# Design review: an antibody Fv against a bacterial DNA-binding domain protein

The target was a bacterial protein annotated as containing a methylated-DNA-[protein]-cysteine S-methyltransferase DNA-binding domain. The sequence used may cover only one domain.

Target sequence: MNKFTERTIKIILSIPAGKIMTYGQIARLAGNPRAARQVVRILHAISHIHHLPWHRVVNAKGEIAIKDDESRFIQVALLKKEGVEFDGNGRILMEKYLNEPDEIDFREKGS

Starting Fv: VH: QVQLVQSGAEVKKPGASVKVSCKAFGYDLIDFNIHWVRQAPGQGLEWVGWIDFYTGDTNYAQKFQGRVTMTRDTSISTAYMELSRLRSDDTAVYYCARAVFPMNLMVIWGQGTMVTVSS VL: DIQMTQSPSSVSASVGDRVTIACRASESISQYLNWYQQRPGKAPQLLIYAANLLYSGVPSRFSGSGSGTDFTLTINSLQPEDFATYYCQQSYSQPLTFGGGTKLEIK

Structure prediction before any mutation:
Amino acid sequence: MNKFTERTIKIILSIPAGKIMTYGQIARLAGNPRAARQVVRILHAISHIHHLPWHRVVNAKGEIAIKDDESRFIQVALLKKEGVEFDGNGRILMEKYLNEPDEIDFREKGS
Amino acid sequence: QVQLVQSGAEVKKPGASVKVSCKAFGYDLIDFNIHWVRQAPGQGLEWVGWIDFYTGDTNYAQKFQGRVTMTRDTSISTAYMELSRLRSDDTAVYYCARAVFPMNLMVIWGQGTMVTVSS
Amino acid sequence: DIQMTQSPSSVSASVGDRVTIACRASESISQYLNWYQQRPGKAPQLLIYAANLLYSGVPSRFSGSGSGTDFTLTINSLQPEDFATYYCQQSYSQPLTFGGGTKLEIK
């Protein structure tokens, strides 16, 4: 597993219940601000293996980016269970719910 | 509207192999995992494994490791499960199910394929 | 492997009754517990996921609760269409495993 993937996993696991982060924010914190698409692929490939809170990751507009209607409904339900509110356009109030960590400590086996 | 349509019932002798197909209509499987679950007559549900339809990666229950092979043909939106060295206790209805990414929730199920193994 | 134990194995009840089905995991599965309904001759259908969230289109008379090892499915005000077998299933670790099922018979 490469360093970007390891960092991405750690960042996503750090998102508290009732908070969200964006794909671009995670990519930047993991060390490659242009790699938001890779964050999506990591979530697809390994969320269930690492029990990632994948539902806490949204796009920069505060929208559910998943195209599949069933998956989108499930993500909304999981977020609402954690107290996250959506406006009438299906967007999350980012000012209230965006998690903004200062820096992520990647100290583990030689990282 | 999304449907998974499975191949028809099969009767096999012990020691043979069976290959069950699962074709998606009205939807492309490329971004989903396909699970296979079986149910012996009068019995409960038993997970066999899954295939990532995009990558072809598979995960099998250990009970079936070495006897089951899951494949897919992305050009015709079809997943396959092949079970070899059949025994009478492999007699079951075999279901395919599309799992909702990324939770792997089995929400769309095929109609089932009865596989009967008898001498 | 995580074993899932359901009880009771069968129950008879009347329309309008409240029915409770229990599911126990052999080790903690957090909230990674799903419930399926299977009507005779049909494929299973998802009812509840993440222990207590109703899947789209599932009537509000169904509810789920629990976390860790002990989980419950409750059907309030039983309807004739609820005649089916119910399975719990853990999605915490592979292999994915199901409970033995609970057959609900309506008098």
């Amino acid at each position: 597993m490469n360093k970007f993937t390891e960092r991405t996993i750690k960042i996503i696991l750090s998102i508290p219940a009732g908070k969200i982060m964006t794909y671009g924010q995670i990519a930047r914190l993991a060390g490659n601000p242009r790699a938001a698409r890779q964050v999506v692929r990591i979530l697809h490939a390994i969320s269930h293996i690492h029990h990632l809170p994948w539902h806490r990751v949204v796009n920069a507009k505060g929208e559910i980016a998943i195209k599949d209607d069933e998956s989108r409904f499930i993500q909304v339900a999981l977020l609402k269970k954690e107290g996250v509110e959506f406006d009438g356009n299906g967007r999350i109030l980012m000012e209230k719910y965006l998690n903004e960590p200062d820096e992520i400590d990647f100290r583990e086996k030689g990282s | 509207q999304v449907q998974l349509v499975q191949s028809g019932a099969e009767v096999k002798k012990p020691g043979a192999s069976v290959k069950v197909s699962c074709k998606a209509f009205g939807y492309d499987l490329i971004d989903f995992n396909i699970h296979w679950v079986r149910q012996a007559p009068g019995q409960g549900l038993e997970w066999v494994g899954w295939i990532d339809f995009y990558t072809g990666d598979t995960n099998y229950a250990q009970k079936f490791q070495g006897r089951v092979t899951m494949t897919r043909d992305t050009s015709i939106s079809t997943a396959y499960m092949e079970l070899s060295r059949l025994r009478s206790d492999d007699t079951a209805v075999y279901y395919c199910a599309r799992a909702v990414f990324p939770m792997n929730l089995m929400v769309i199920w095929g109609q089932g394929t009865m596989v009967t193994v008898s001498s | 492997d995580i074993q899932m134990t359901q009880s009771p194995s069968s129950v008879s009840a009347s329309v309008g009754d409240r029915v409770t089905i229990a599911c126990r995991a052999s080790e903690s599965i957090s909230q990674y517990l799903n419930w399926y309904q299977q009507r005779p001759g049909k494929a299973p259908q998802l009812l509840i996921y993440a222990a207590n969230l109703l899947y789209s289109g599932v009537p509000s008379r169904f509810s789920g609760s629990g976390s860790g090892t002990d989980f419950t499915l409750t059907i309030n005000s039983l309807q004739p269409e609820d005649f089916a077998t119910y399975y719990c299933q853990q999605s915490y670790s592979q292999p994915l495993t199901f409970g033995g099922g609970t057959k609900l018979e309506i008098k």

The site was mostly helical. One stretch carried V40, L43, H44, A45, S47 and H48, followed by the loop residues H51 and W54. Another ran from the loop residues I66, K67 and D68 into a helix bearing E70, S71, F73, I74, A77, L78 and K81.

Binder residues carry H: or L: for the heavy or light chain, and target residues have no prefix. Numbering is sequential along each chain. Each trial was compared with the template, the best design up to that point. All structures and outcomes were computed rather than measured, and real binding may differ.

## Trial 1: L:Y92→L

With L:Y92→L in CDR-L3, the design ranked far lower than the start. The tyrosine had rested against H51 and hydrogen-bonded to it through its backbone. The leucine variant could not be placed reliably on the target, so its contacts are unknown. An aromatic ring may be important beside this histidine.

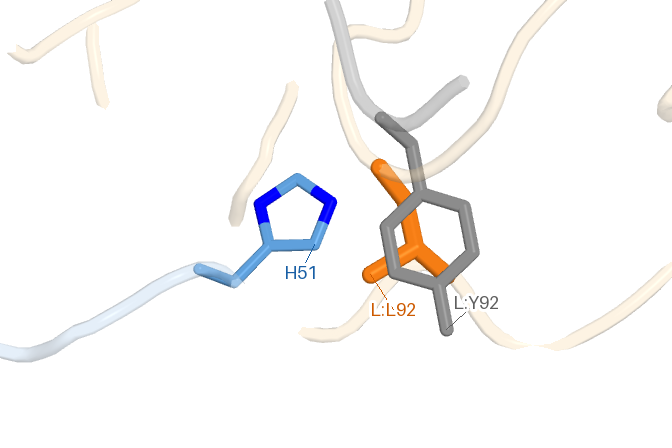
L:Y92→L beside target H51, with the old side chain in gray, the new one in orange and the target in blue. In every panel, a dashed line is a polar contact in that particular model; a bond that most other predictions lack is treated as absent in the text.

## Trial 2: H:N33→Y + H:P102→F

The pair H:N33→Y + H:P102→F ranked far higher and became the template. In CDR-H1, the asparagine had made no consistent contact, whereas tyrosine lay against H44 and H48. In CDR-H3, proline had touched S47 and W54, while phenylalanine reached L43, H44, W54 and I66.

Elsewhere, H:W50 lost H48, and L:Y55 exchanged a hydrogen bond to E70 for contact with F73. Both new rings probably covered surface that the smaller residues could not reach, though this trial did not separate their contributions.

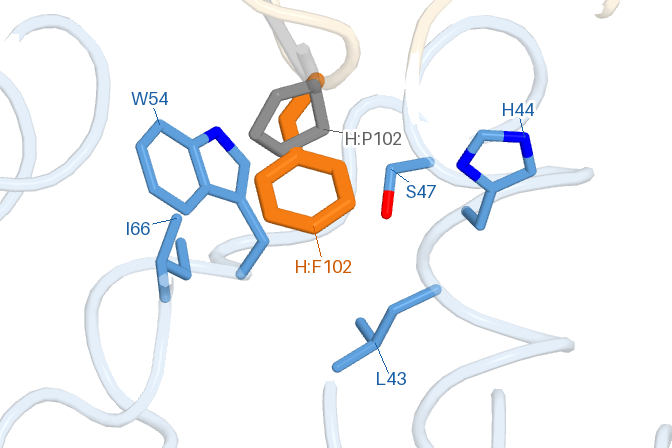
H:P102→F among target L43, H44, S47, W54 and I66.

## Trial 3: H:F101→N + H:F102→L

The predicted effect of H:F101→N + H:F102→L was strongly negative. H:F101 had only grazed H44, and asparagine made similarly faint contact with H44 and H48. H:L102 kept W54 and touched S47 but lost L43, H44 and I66, much like the original proline.

New contacts from H:M103 to L78 and L:Y55 to E70 did not compensate. Poorer filling of the hydrophobic patch at H:102 is a likely cause, although the polar residue at H:101 may also have contributed.

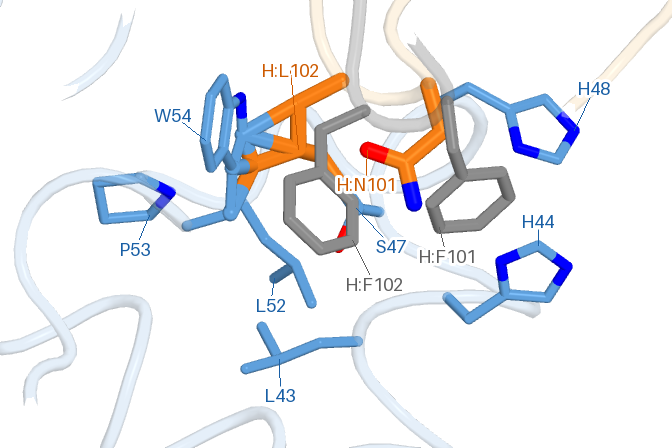
H:F101→N + H:F102→L near target L43, H44, S47, H48 and W54.

## Trial 4: L:Y32→L + L:Y55→P

Combining L:Y32→L + L:Y55→P gave a design that ranked far lower. Leucine preserved the CDR-L1 contact with H51, but proline in CDR-L2 gave up the tyrosine's contacts with F73 and I74. H:N104 gained a hydrogen bond to the backbone of H48. The lost hydrophobic packing, perhaps with proline's restriction of the backbone, offers an explanation, but neither mutation was tested alone.

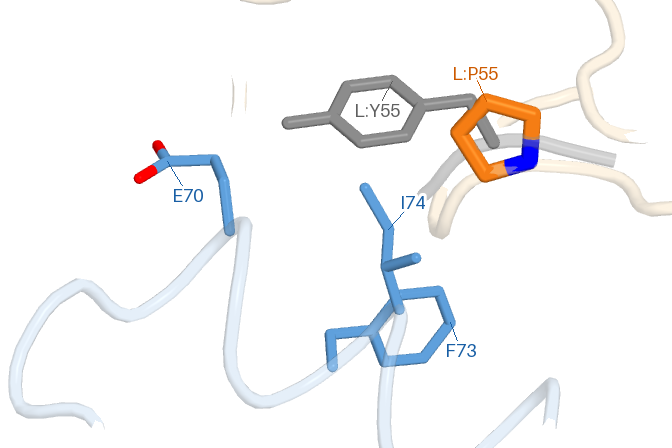
L:Y55→P beside target E70, F73 and I74.

## Trial 5: H:Y33→E

H:Y33→E had a negative predicted effect. Glutamate formed a hydrogen bond to H48 in place of the ring's packing against H44 and H48. H:W50 regained H48, but L:Y32 lost H51, and both L:Y55 and L:S56 lost F73. A polar link to one histidine seemed a poor substitute for covering both.

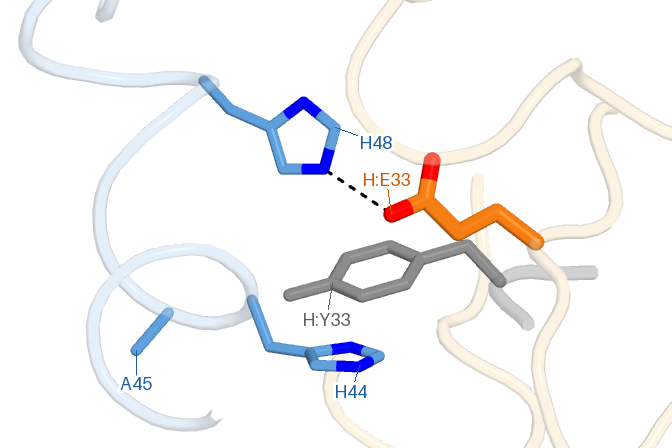
H:Y33→E with target H44, A45 and H48.

## Trial 6: H:F32→W

The variant carrying H:F32→W ranked lower. This CDR-H1 phenylalanine had sat against D68, whereas tryptophan lost that contact and only brushed H44. The larger ring may not have fitted the space beside D68.

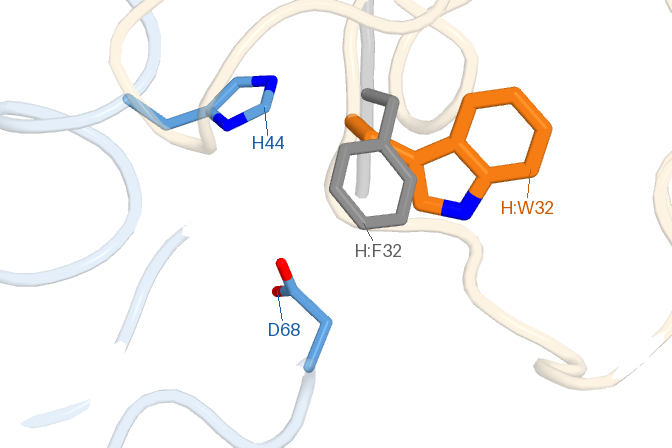
H:F32→W with target H44 and D68.

## Trial 7: L:S91→Y

L:S91→Y left the ranking about the same and was not kept. Neither residue at this CDR-L3 position engaged the target consistently, which may explain why the added bulk mattered little. H:F101 picked up a contact with V40, without evident benefit.

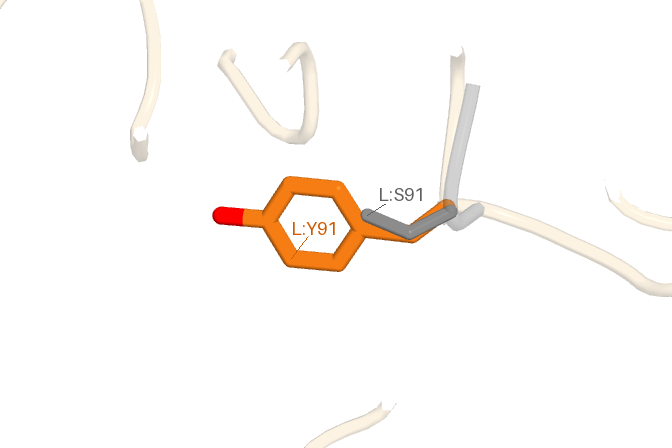
L:S91→Y, with no target residue near enough to be drawn.

## Trial 8: H:F32→L + L:Y49→S

For H:F32→L + L:Y49→S, the predicted effect was negative. Like tryptophan before it, H:L32 lost D68 and only skimmed H44, and the neighboring H:D31 lost its backbone hydrogen bond to H44. In the light-chain framework, serine gave up the tyrosine's contact with I74. Both mutations removed packing, so either or both could have been responsible.

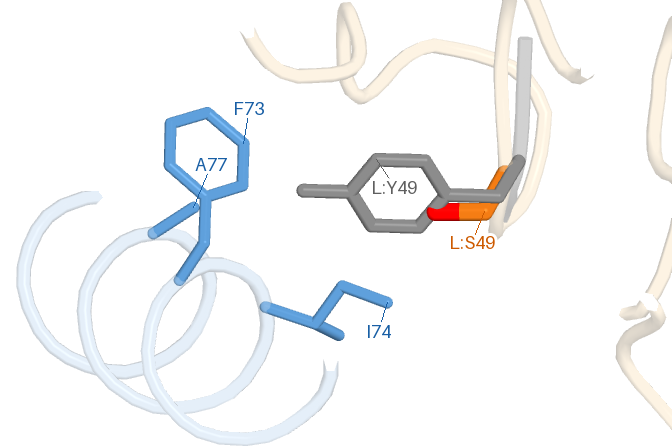
L:Y49→S facing target F73, I74 and A77.

## Trial 9: L:Y49→L

With L:Y49→L, the design ranked higher and became the template. Leucine retained the contact with I74 that serine had lost, while H:F101 gained contact with V40 and a backbone hydrogen bond to H44. A compact aliphatic side chain may fit against I74 more comfortably than tyrosine, or the benefit may have come indirectly through CDR-H3.

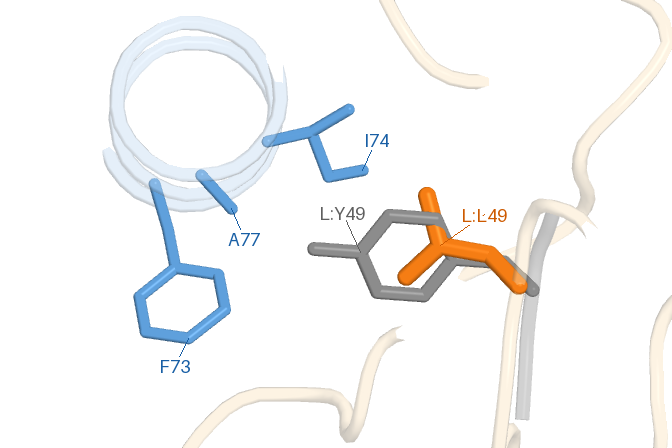
L:Y49→L facing target F73, I74 and A77.

## Trial 10: L:Y32→Q + L:S56→M

The predicted effect of L:Y32→Q + L:S56→M was neutral, so the template stayed. Glutamine replaced ring packing against H51 with a hydrogen bond, and methionine touched F73 as serine had. H:F101 lost its backbone hydrogen bond to H44. Each mutated position kept its partner, which suggests tolerance, although opposing effects could have canceled.

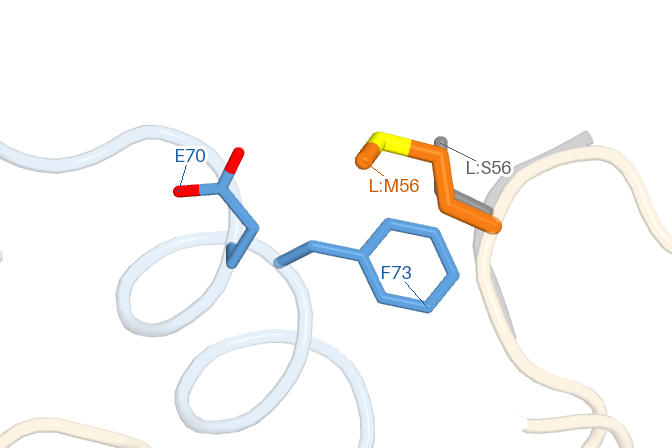
L:S56→M near target E70 and F73.

## Trial 11: L:S91→Y

Repeated on the newer template, L:S91→Y again ranked about level and was not carried forward. Neither serine nor tyrosine made a lasting target contact, consistent with a position outside the working interface.

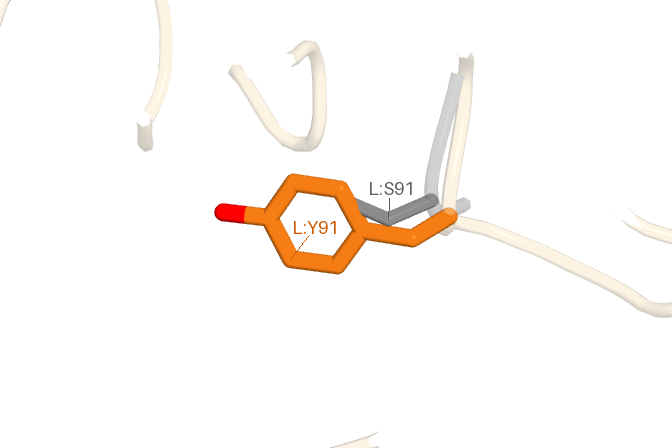
L:S91→Y, with no target residue within drawing range.

## Trial 12: L:Q31→E

L:Q31→E made no appreciable difference to the ranking and was not retained. In CDR-L1, a hydrogen bond to K81 became a salt bridge. Charged groups must shed some water to pair, and that cost may have offset the added attraction.

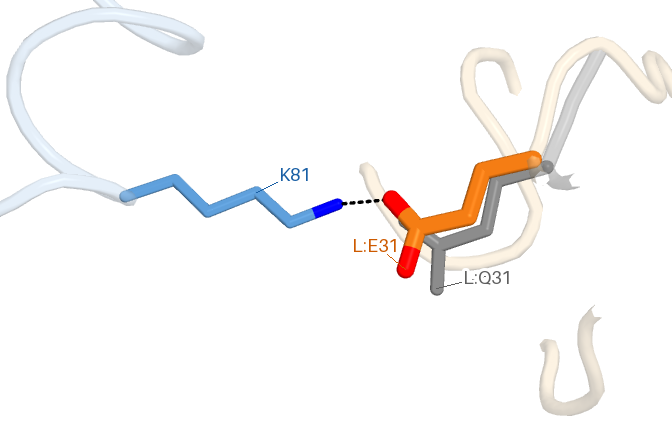
L:Q31→E opposite target K81.

## Trial 13: H:Y33→T

The H:Y33→T variant ranked lower. Threonine still touched H48 but no longer reached H44, and H:F101 lost its backbone hydrogen bond to H44. Together with the glutamate result, this suggested that H:33 benefits from a side chain broad enough to span both histidines.

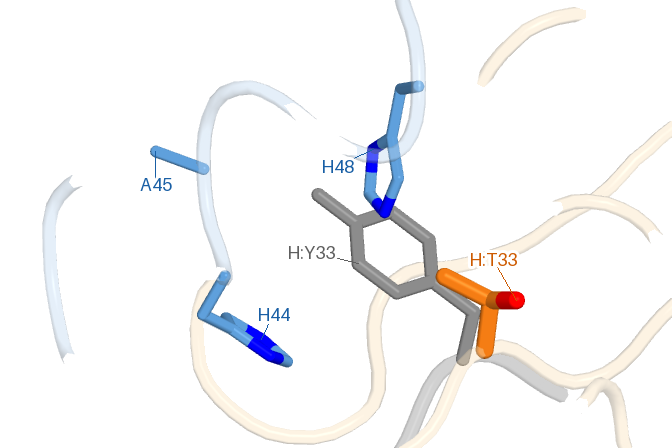
H:Y33→T with target H44, A45 and H48.

## Trial 14: H:Y54→L

H:Y54→L had a neutral predicted effect and was not adopted. The CDR-H2 tyrosine had only glancing contact with R41, as leucine did with H44, so the position appeared peripheral. The backbone hydrogen bond from H:F101 to H44 disappeared without a clear penalty, as in trial 10, suggesting that it contributed little.

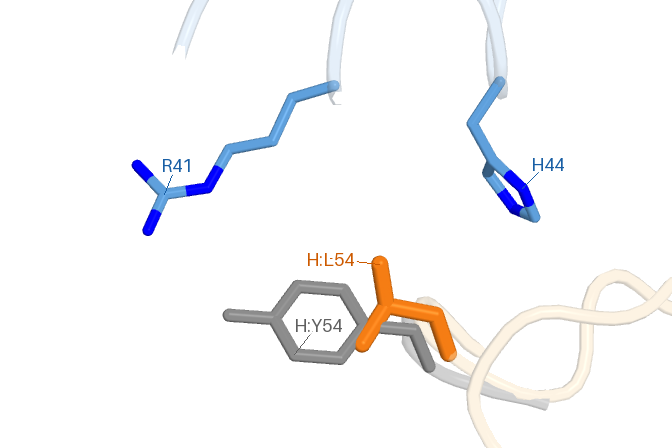
H:Y54→L near target R41 and H44.

## Trial 15: H:F101→I

The predicted effect of H:F101→I was positive, and the variant became the template. Isoleucine kept the contact with I66 and the backbone hydrogen bond to S71, and added packing against S71. It gave up V40 and the bond to H44.

Elsewhere, H:Y33 gained a hydrogen bond to H48, H:W50 met H48 again, and H:D52 settled against H44, while L:Q31 lost its bond to K81. The smaller, branched side chain may have let the heavy chain sit more closely against the histidines.

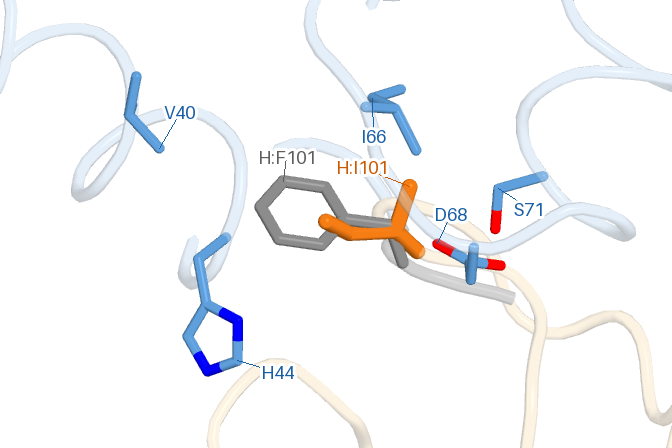
H:F101→I among target V40, H44, I66, D68 and S71.

## Trial 16: H:D31→T + L:S56→W

H:D31→T + L:S56→W ranked about the same as the template and was not kept. Threonine lost the backbone hydrogen bond to H44, leaving only a faint contact. Tryptophan maintained the contact with F73 and extended to D69. A loss and a gain may have balanced, or neither may have mattered much.

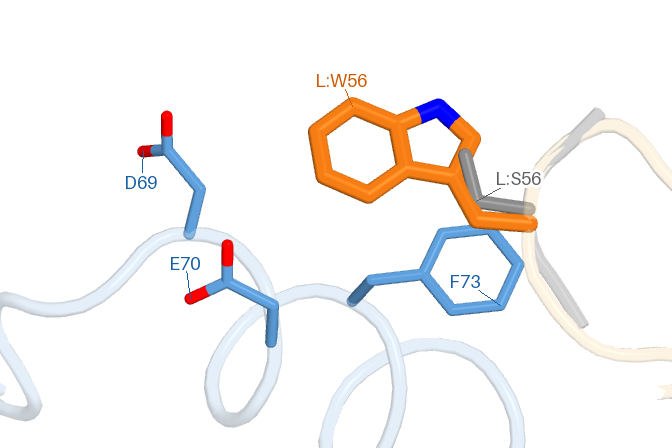
L:S56→W near target D69, E70 and F73.

## The final design

The best design overall came from trial 15 and carried H:N33→Y + H:F101→I + H:P102→F + L:Y49→L. It ranked far higher than the start, and its interface was predicted with confidence.

Final Fv: VH: QVQLVQSGAEVKKPGASVKVSCKAFGYDLIDFYIHWVRQAPGQGLEWVGWIDFYTGDTNYAQKFQGRVTMTRDTSISTAYMELSRLRSDDTAVYYCARAVIFMNLMVIWGQGTMVTVSS VL: DIQMTQSPSSVSASVGDRVTIACRASESISQYLNWYQQRPGKAPQLLILAANLLYSGVPSRFSGSGSGTDFTLTINSLQPEDFATYYCQQSYSQPLTFGGGTKLEIK

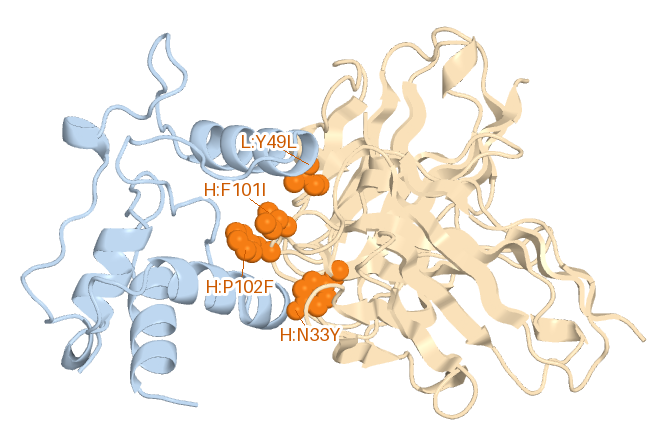
The final complex, with the target in pale blue, the binder in pale orange and side chains that differ from the start as orange spheres.

## What this target wants from a binder

On the heavy chain, the predictions favored tyrosine at H:33 across H44 and H48, and phenylalanine at H:102 against L43, H44, W54 and I66, though H:102 was only changed alongside other positions. Isoleucine suited H:101, beside I66 and S71, and phenylalanine suited H:32, beside D68. H:R98 formed salt bridges with D68 and E70 in both the starting and final models but was never varied.

On the light chain, they favored tyrosine at L:92 beside H51 and leucine at L:49 against I74. Tyrosine at L:55, covering F73 and I74, is probably worth preserving too. Mutations at H:54, L:31 and L:91 made little difference, as did the paired mutations involving L:56.

The predictions argued against leucine at L:92, glutamate or threonine at H:33, and tryptophan at H:32. Less directly, they also argued against shrinking H:102 or placing proline at L:55. Overall, they favored side chains sized to the local surface, while extra bulk or a new salt bridge did not by itself improve predicted binding.